Mutants of a minibinder against a Strongyloides transthyretin-like protein

The target was a transthyretin-like family-containing protein from Strongyloides, possibly a single domain of it.

Target sequence: MQSIGVRGILKCGNEPASNVHVKLIDEDRGPDSDDLLDSSYTDHDGKFQLSGHAYELTNIDVELHILHDCNNNGKTCQREWLIRIPEKYISQDREPKKFINLGTLNLEVELEQEDKECK

Starting binder sequence: QISAEEFFIYLLKKYESNSGSRTVIRRILKYFQAIEDDDDDLRKFYKILIIISASDFGLKLEEQ

Backbone model:
């Protein structure tokens, strides 16, 4: 039993980034193997908290996905951030020992490795 | 262009007494600890978090 908990606050410039889609994904290499551990939208203050667990025998490979439109100039494809969670933060229990506090993250920053997510 | 490490050291010196930057400073210290521990996943994780949060200080990292 492996579990993880993540929380943080998103903003776009000086404004809270509300209704931003955030997901915890257990990424596996095989087809149809990626598992959604948790999904939510940030609240009116830009806050989110995600937690999930998996029954896999091997170590899970957790990513936090943030799909947003901050400074996207009305484009149809959204900006997607993928933040890999270090395995030391994965608990070997059903419930995480503690939540990783990401603090305040400003979505206006352009990451060199960010992706686009087209519907 | 300066390295991420040079920029992080600059931030440590500039903001060492600023309570508003304490989270970023702690992440920079953990970043360098991850280098010393040869923990590549943790190093990459904190580098991204520092870059994302550095804009709160009115600073912008060079992309180049």
């Amino acid at each position: 039993m492996q579990s993880i908990g993540v929380r943080g606050i998103l903003k776009c410039g000086n404004e809270p980034a509300s209704n931003v889609h955030v997901k915890l994904i257990d990424e596996d290499r095989g087809p149809d193997s990626d598992d959604l551990l948790d999904s939510s939208y940030t609240d009116h203050d830009g806050k989110f908290q995600l937690s999930g667990h998996a029954y896999e025998l091997t170590n899970i490979d957790v990513e936090l996905h943030i799909l947003h439109d901050c400074n996207n100039n009305g484009k149809t494809c959204q900006r997607e951030w993928l933040i890999r969670i270090p395995e030391k933060y994965i608990s070997q229990d059903r419930e995480p020992k503690k939540f990783i506090n990401l603090g305040t993250l400003n979505l206006e920053v352009e990451l060199e490795q960010e992706d686009k997510e087209c519907k | 262009q300066i390295s991420a490490e040079e920029f992080f050291i600059y931030l440590l010196k500039k903001y060492e007494s600023n309570s508003g930057s304490r989270t970023v400073i702690r992440r920079i210290l953990k970043y360098f600890q991850a280098i010393e521990d040869d923990d590549d996943d943790l190093r990459k994780f904190y580098k991204i978090l520092i870059i994302i949060s550095a804009s709160d200080f009115g600073l912008k990292l060079e992309e180049q």

All structures and binding outcomes here were computed, and none was measured.

The first mutant, Leu49→Phe + Ile52→Lys, behaved in the model as a poorer binder than its parent, the starting design. Both positions lay in binder helix 3, where Leu49 had rested against target Leu102, and Ile52 against target Trp81, Leu105, Asn106 and Leu111. The mutant could not be placed reliably. A charge in this largely hydrophobic patch was a likely cost, though the bulkier ring may also have contributed.

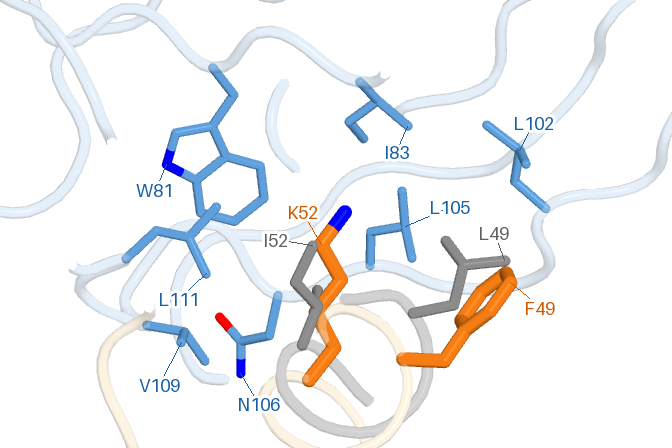
Leu49→Phe + Ile52→Lys on the parent's pose, with old side chains gray, new ones orange and target residues, including Trp81, Leu102 and Leu105, blue. Only one of the repeated predictions is pictured each time, with dashes for its possible hydrogen bonds; the discussion ignores those that don't recur across predictions.

The predicted effect of Leu42→Phe + Ile51→Tyr + Ile52→Val + Glu63→Leu was a reduction in binding. In the parent, Leu42 of helix 3 lay against target Pro86 and Lys88, Ile51 grazed target Val109 and Leu111, and loop residue Glu63 just reached target Glu112. Two added rings may have crowded the interface, but no dependable complex emerged and no single mutation could be blamed.

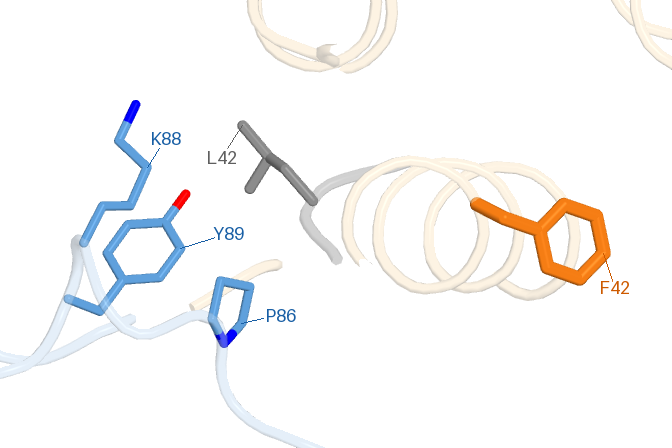
Leu42→Phe on the parent's pose, with target Pro86, Lys88 and Tyr89.

With Lys60→Ala in place, predicted binding was weaker than for the parent. This binder loop residue had made no lasting contact with the target, and the mutant's placement was uncertain, so the contacts did not explain the loss.

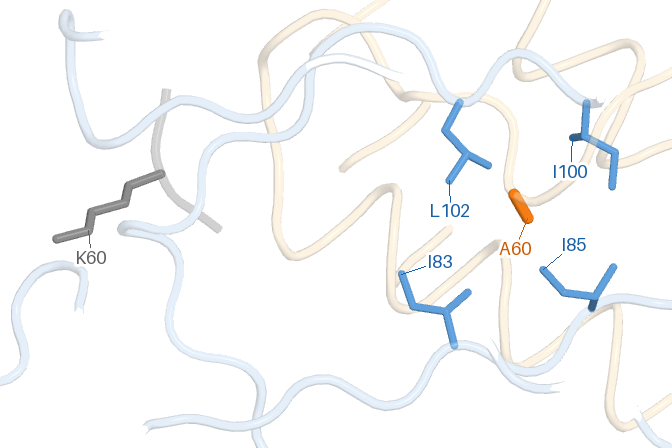
Lys60→Ala on the parent's pose, with target Ile83, Ile85, Ile100 and Leu102.

The model suggested that Phe45→Ala + Asp56→Ser hindered recognition of the target. In helix 3 of the parent, Phe45 covered target Ile83, Pro86, Tyr89 and Leu102, while Asp56 formed a salt bridge with target Lys11. The mutant had no clear binding mode, and losing either the ring or the charge could have been responsible.

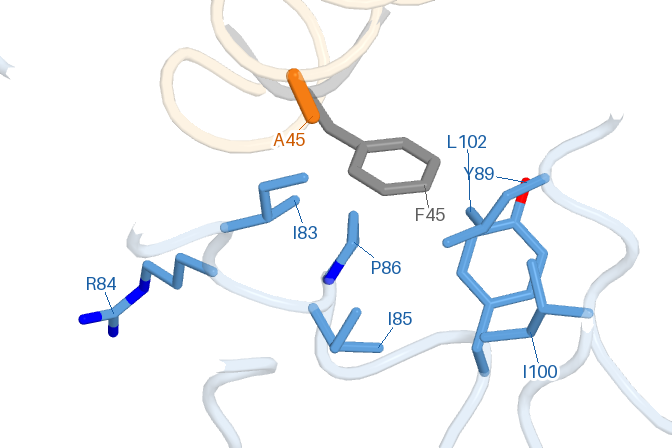
Phe45→Ala on the parent's pose, with target Ile83, Pro86, Tyr89 and Leu102.

After Glu63→Asp, the modelled complex held about as well as before. The shorter side chain kept its negative charge and gave up only a marginal contact with target Glu112. The parent was retained.

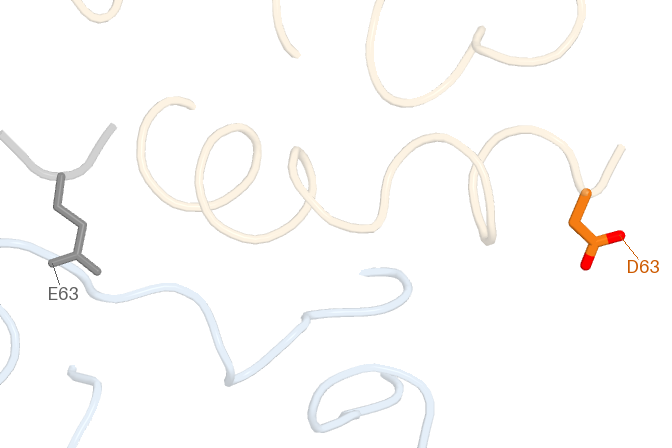
Glu63→Asp, with the parent laid onto the mutant's pose and no target residue near enough to draw.

Mutant Leu49→Val behaved as a compromised binder in the prediction, with no trustworthy pose. Valine is shorter than leucine and less suited to a helix, so it may have fallen short of target Leu102 or unsettled binder helix 3.

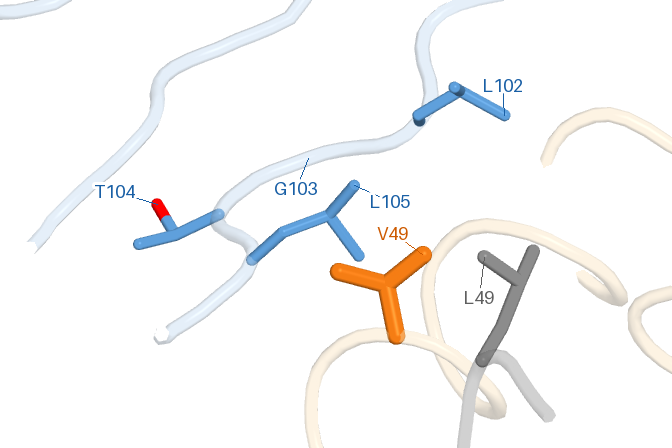
Leu49→Val, with target Leu102, Gly103, Thr104 and Leu105.

Judged against the parent, the computed effect of Arg27→Gln + Ile52→Met on binding was neutral. Arg27, in binder helix 2, had hydrogen-bonded to the backbone of target Asn101 and Leu102, and glutamine kept the Leu102 bond. Met52 lay against target Trp81, Ile83, Leu105 and Leu111, and its backbone bonded to that of target Asn106. Binder Ser53 gained a bond to the backbone of target Thr104, and binder Ser55 packed against target Asn106. The patch apparently accepted another nonpolar side chain, but neither mutation was carried forward.

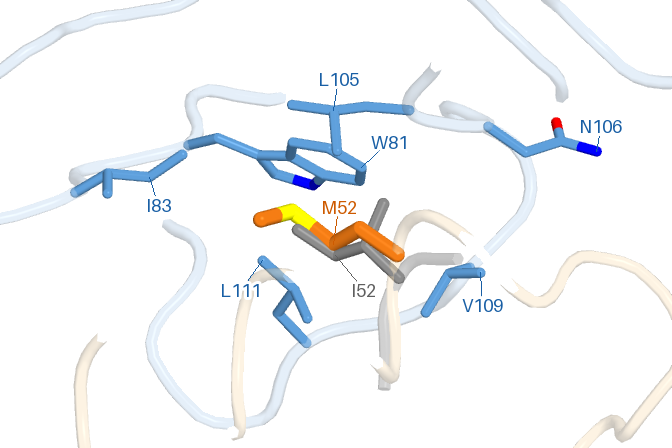
Ile52→Met, with target Trp81, Ile83, Leu105, Asn106 and Leu111.

With Ile52→Gln, binding was predicted to be weaker than for the parent, and the mutant's position on the target was unresolved. Glutamine is close to methionine in size but ends in a polar amide. This suggested that the surface around target Trp81, Leu105 and Leu111 disfavored a buried polar group.

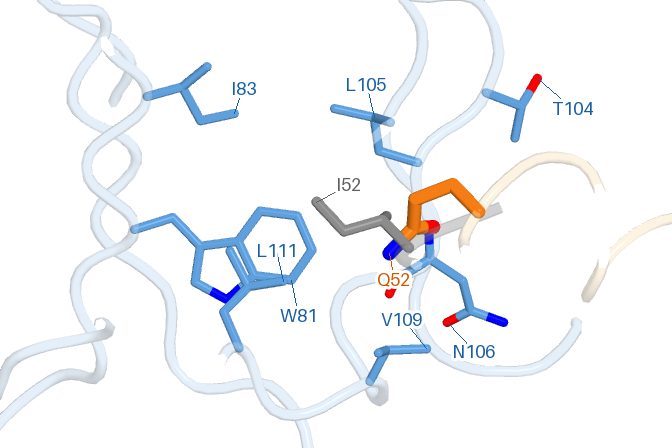
Ile52→Gln, with target Trp81, Leu105, Asn106 and Leu111.

The model indicated that Phe45→Met + Tyr46→Glu + Ile52→Tyr + Asp56→Ser impaired recognition. These helix 3 mutations removed the Phe45 ring, the tyrosine that hydrogen-bonded to target Tyr89 and the charge paired with target Lys11, while adding bulk at position 52. No reliable complex was obtained, and their effects could not be separated.

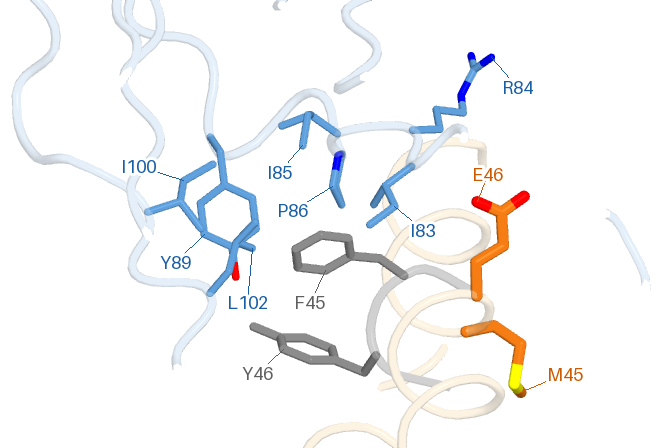
Phe45→Met + Tyr46→Glu on the parent's pose, with target Ile83, Pro86, Tyr89 and Leu102.

Owing to Asp41→Gly + Asp56→Trp, the predicted complex weakened and its geometry became uncertain. Binder Asp41 had only brushed target Arg84 and Pro86, but glycine there may have loosened helix 3. Tryptophan at position 56 was bulky and could not preserve the salt bridge to target Lys11.

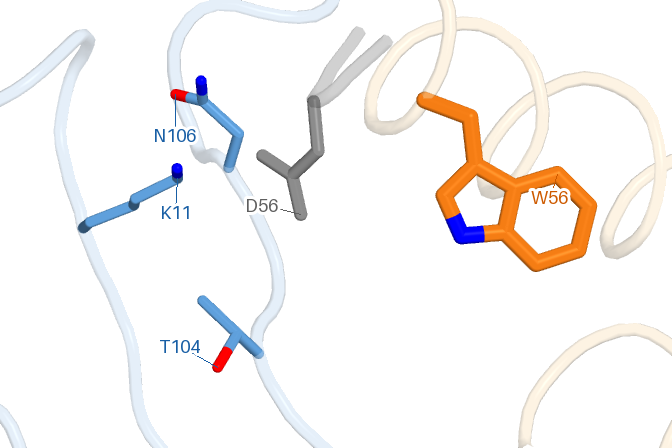
Asp56→Trp on the parent's pose, with target Lys11, Thr104 and Asn106.

Mutant Arg27→Phe + Tyr46→His + Ser53→Arg + Asp56→Asn was predicted to bind about as well as the parent. Phe27 lost the hydrogen bonds to the backbone of target Asn101 and Leu102, and Asn56 lost the bridge to target Lys11. However, His46 both bonded to and packed against target Tyr89, and Arg53 bonded to the backbone of target Thr104. Binder Ile48 picked up target Leu111, while binder Ile52 stopped packing against target Asn106. Gains and losses seemed to cancel, and the parent stayed.

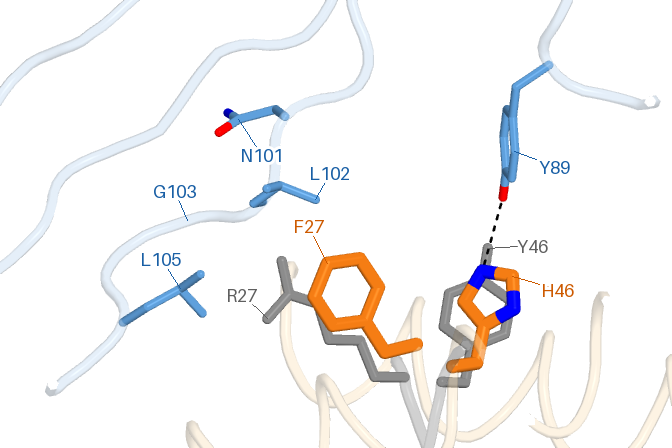
Arg27→Phe + Tyr46→His, with target Tyr89, Asn101 and Leu102.

The effect of Ile52→Ala + Asp56→Asn on predicted binding was an improvement. Ala52 still touched target Trp81 and Leu105 and made a backbone-to-backbone hydrogen bond with target Asn106. Asn56 traded the bridge to target Lys11 for hydrogen bonds to target Asn106 and the Thr104 backbone. Elsewhere, binder Asp41 met target Arg84, binder Ile48 met target Leu111, and binder Lys47 formed a salt bridge with target Glu112. Asn56 had made only glancing contacts in the preceding mutant, so the small alanine may have let helix 3 settle closer to the target strand, though neither mutation was tested alone. This mutant became the parent.

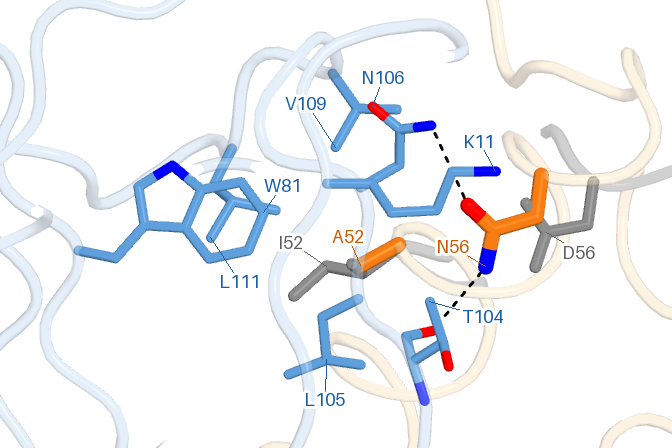
Ile52→Ala + Asp56→Asn, with target Lys11, Trp81, Thr104, Leu105 and Asn106.

The model suggested that Gly20→Asp + Arg27→His + Leu42→Asp + Ser55→His enhanced recognition. In binder helix 2, Asp20 hydrogen-bonded to target Thr104 where glycine had made no stable contact, and His27 kept the bond to the backbone of target Leu102 while also packing against that residue. In helix 3, Asp42 gave up target Pro86 but gained a salt bridge to target Lys88 and a hydrogen bond to target Tyr89. His55 kept the parent serine's bond to target Glu108 and laid its ring against target Asn106, Glu108 and Val109.

Binder Asp39 also paired with target Lys88, binder Phe45 reached target Ile85, and binder Asp41 shifted from target Arg84 to Pro86. The Lys47 salt bridge was lost, as was the packing of binder Ile51 against target Val109. Better charge matching and broader packing plausibly shared the credit, and all four mutations passed into the new parent.

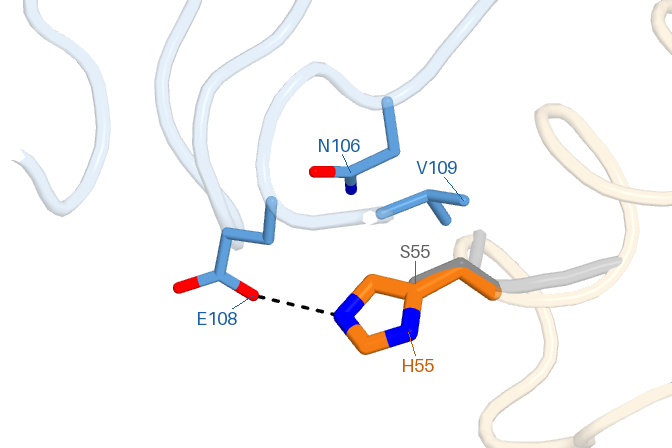
Ser55→His, with target Asn106, Glu108 and Val109.

Owing to His27→Met + Asp39→Tyr + Ala52→Asp + Glu63→Lys, the modelled complex weakened greatly, leaving no credible pose. The mutations removed the histidine bonded to target Leu102 and the loop aspartate paired with target Lys88, and reversed a charge near target Glu112. A carboxylate facing target Trp81 and Leu105 was a likely cost, in line with the glutamine result at binder position 52, but it was not isolated. The parent was kept.

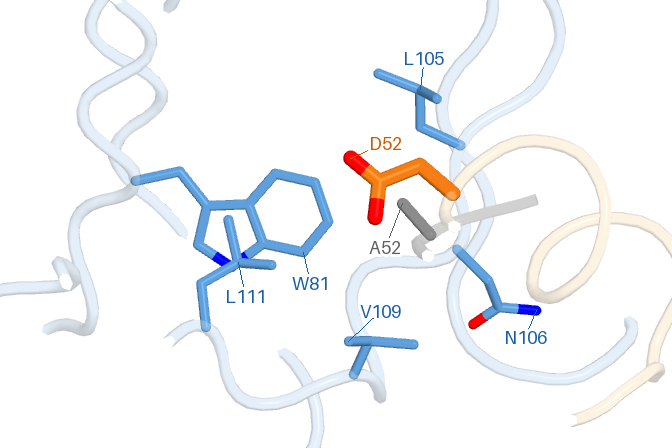
Ala52→Asp on the parent's pose, with target Trp81, Leu105 and Asn106.

With Glu63→Leu in place, predicted binding was far stronger than for the parent. Binder Glu63 had sat near the like charge of target Glu112. Leu63 made no persistent target contact, so relief of repulsion was the likeliest explanation. Binder His27 moved its hydrogen bond from the backbone of target Leu102 to that of Asn101, and binder Ser53 gained one to the backbone of target Thr104. The same mutation had appeared in the second mutant, where the accompanying changes or the different parent may have masked any benefit. This time it was carried forward.

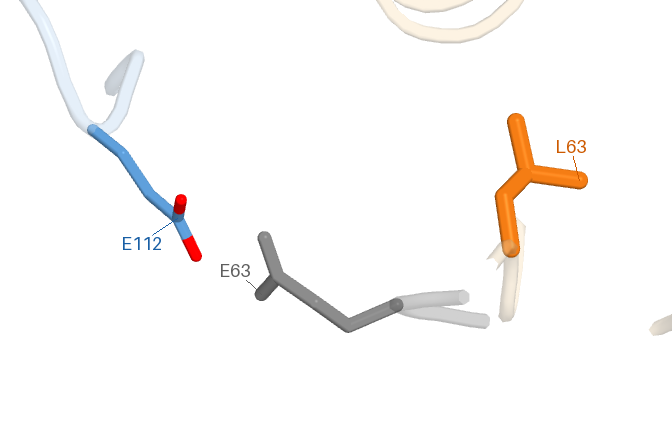
Glu63→Leu, with target Glu112.

The model suggested that Glu16→Pro + Thr23→Leu improved recognition. In binder helix 2, Thr23 had only skimmed target Asn101 and Gly103, whereas the longer leucine packed against Asn101. Binder Asp41 also gained a salt bridge to target Arg84. Loop position 16 had no regular target contact before or after, so any contribution from proline was probably indirect. Both mutations were kept.

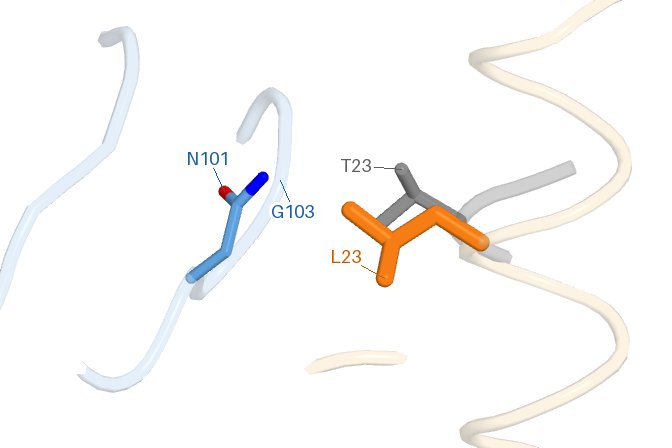
Thr23→Leu, with target Asn101 and Gly103.

This last mutant was the best design overall, with a confidently modelled interface and far better predicted binding than the start. It carried Glu16→Pro + Gly20→Asp + Thr23→Leu + Arg27→His + Leu42→Asp + Ile52→Ala + Ser55→His + Asp56→Asn + Glu63→Leu.

Final binder sequence: QISAEEFFIYLLKKYPSNSDSRLVIRHILKYFQAIEDDDDDDRKFYKILIIASAHNFGLKLELQ

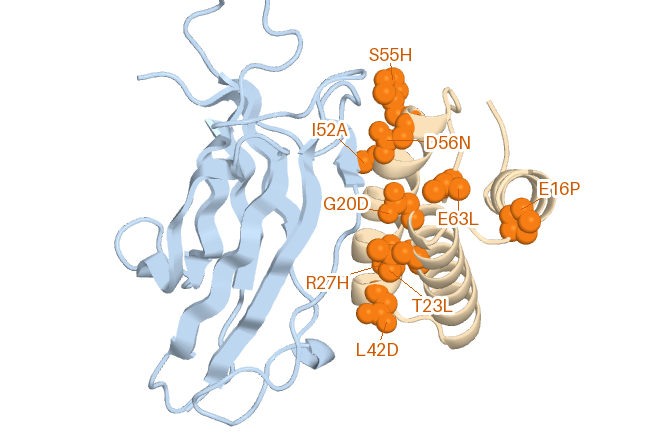
The final complex, with the target pale blue, the binder pale orange and side chains that differ from the start as orange spheres.

The predictions favored a binder whose helix 3 presented a nonpolar face to this target. That meant an aromatic Phe45 over target Ile83, Ile85, Pro86, Tyr89 and Leu102, aliphatic Ile48 and Leu49 against target Ile83, Leu111, Leu102 and Leu105, and a nonpolar residue at 52 against target Trp81 and Leu105, best as alanine alongside Asn56. Hydrogen bonds bordered this core, from binder Tyr46 to target Tyr89, binder Ser53 and Asn56 to the target strand at Thr104 and Asn106, and binder His55 to target Glu108. Helix 2 added packing from Leu23 and a hydrogen bond from His27 at target Asn101, while acidic binder residues at 39, 41 and 42 matched target Arg84 and Lys88.

The predictions disfavored a polar or charged side chain at binder position 52, valine at 49, a negative charge at 63 near target Glu112 and, for unclear reasons, alanine at 60. They also favored keeping binder Phe45, although its replacements were tried only alongside other mutations.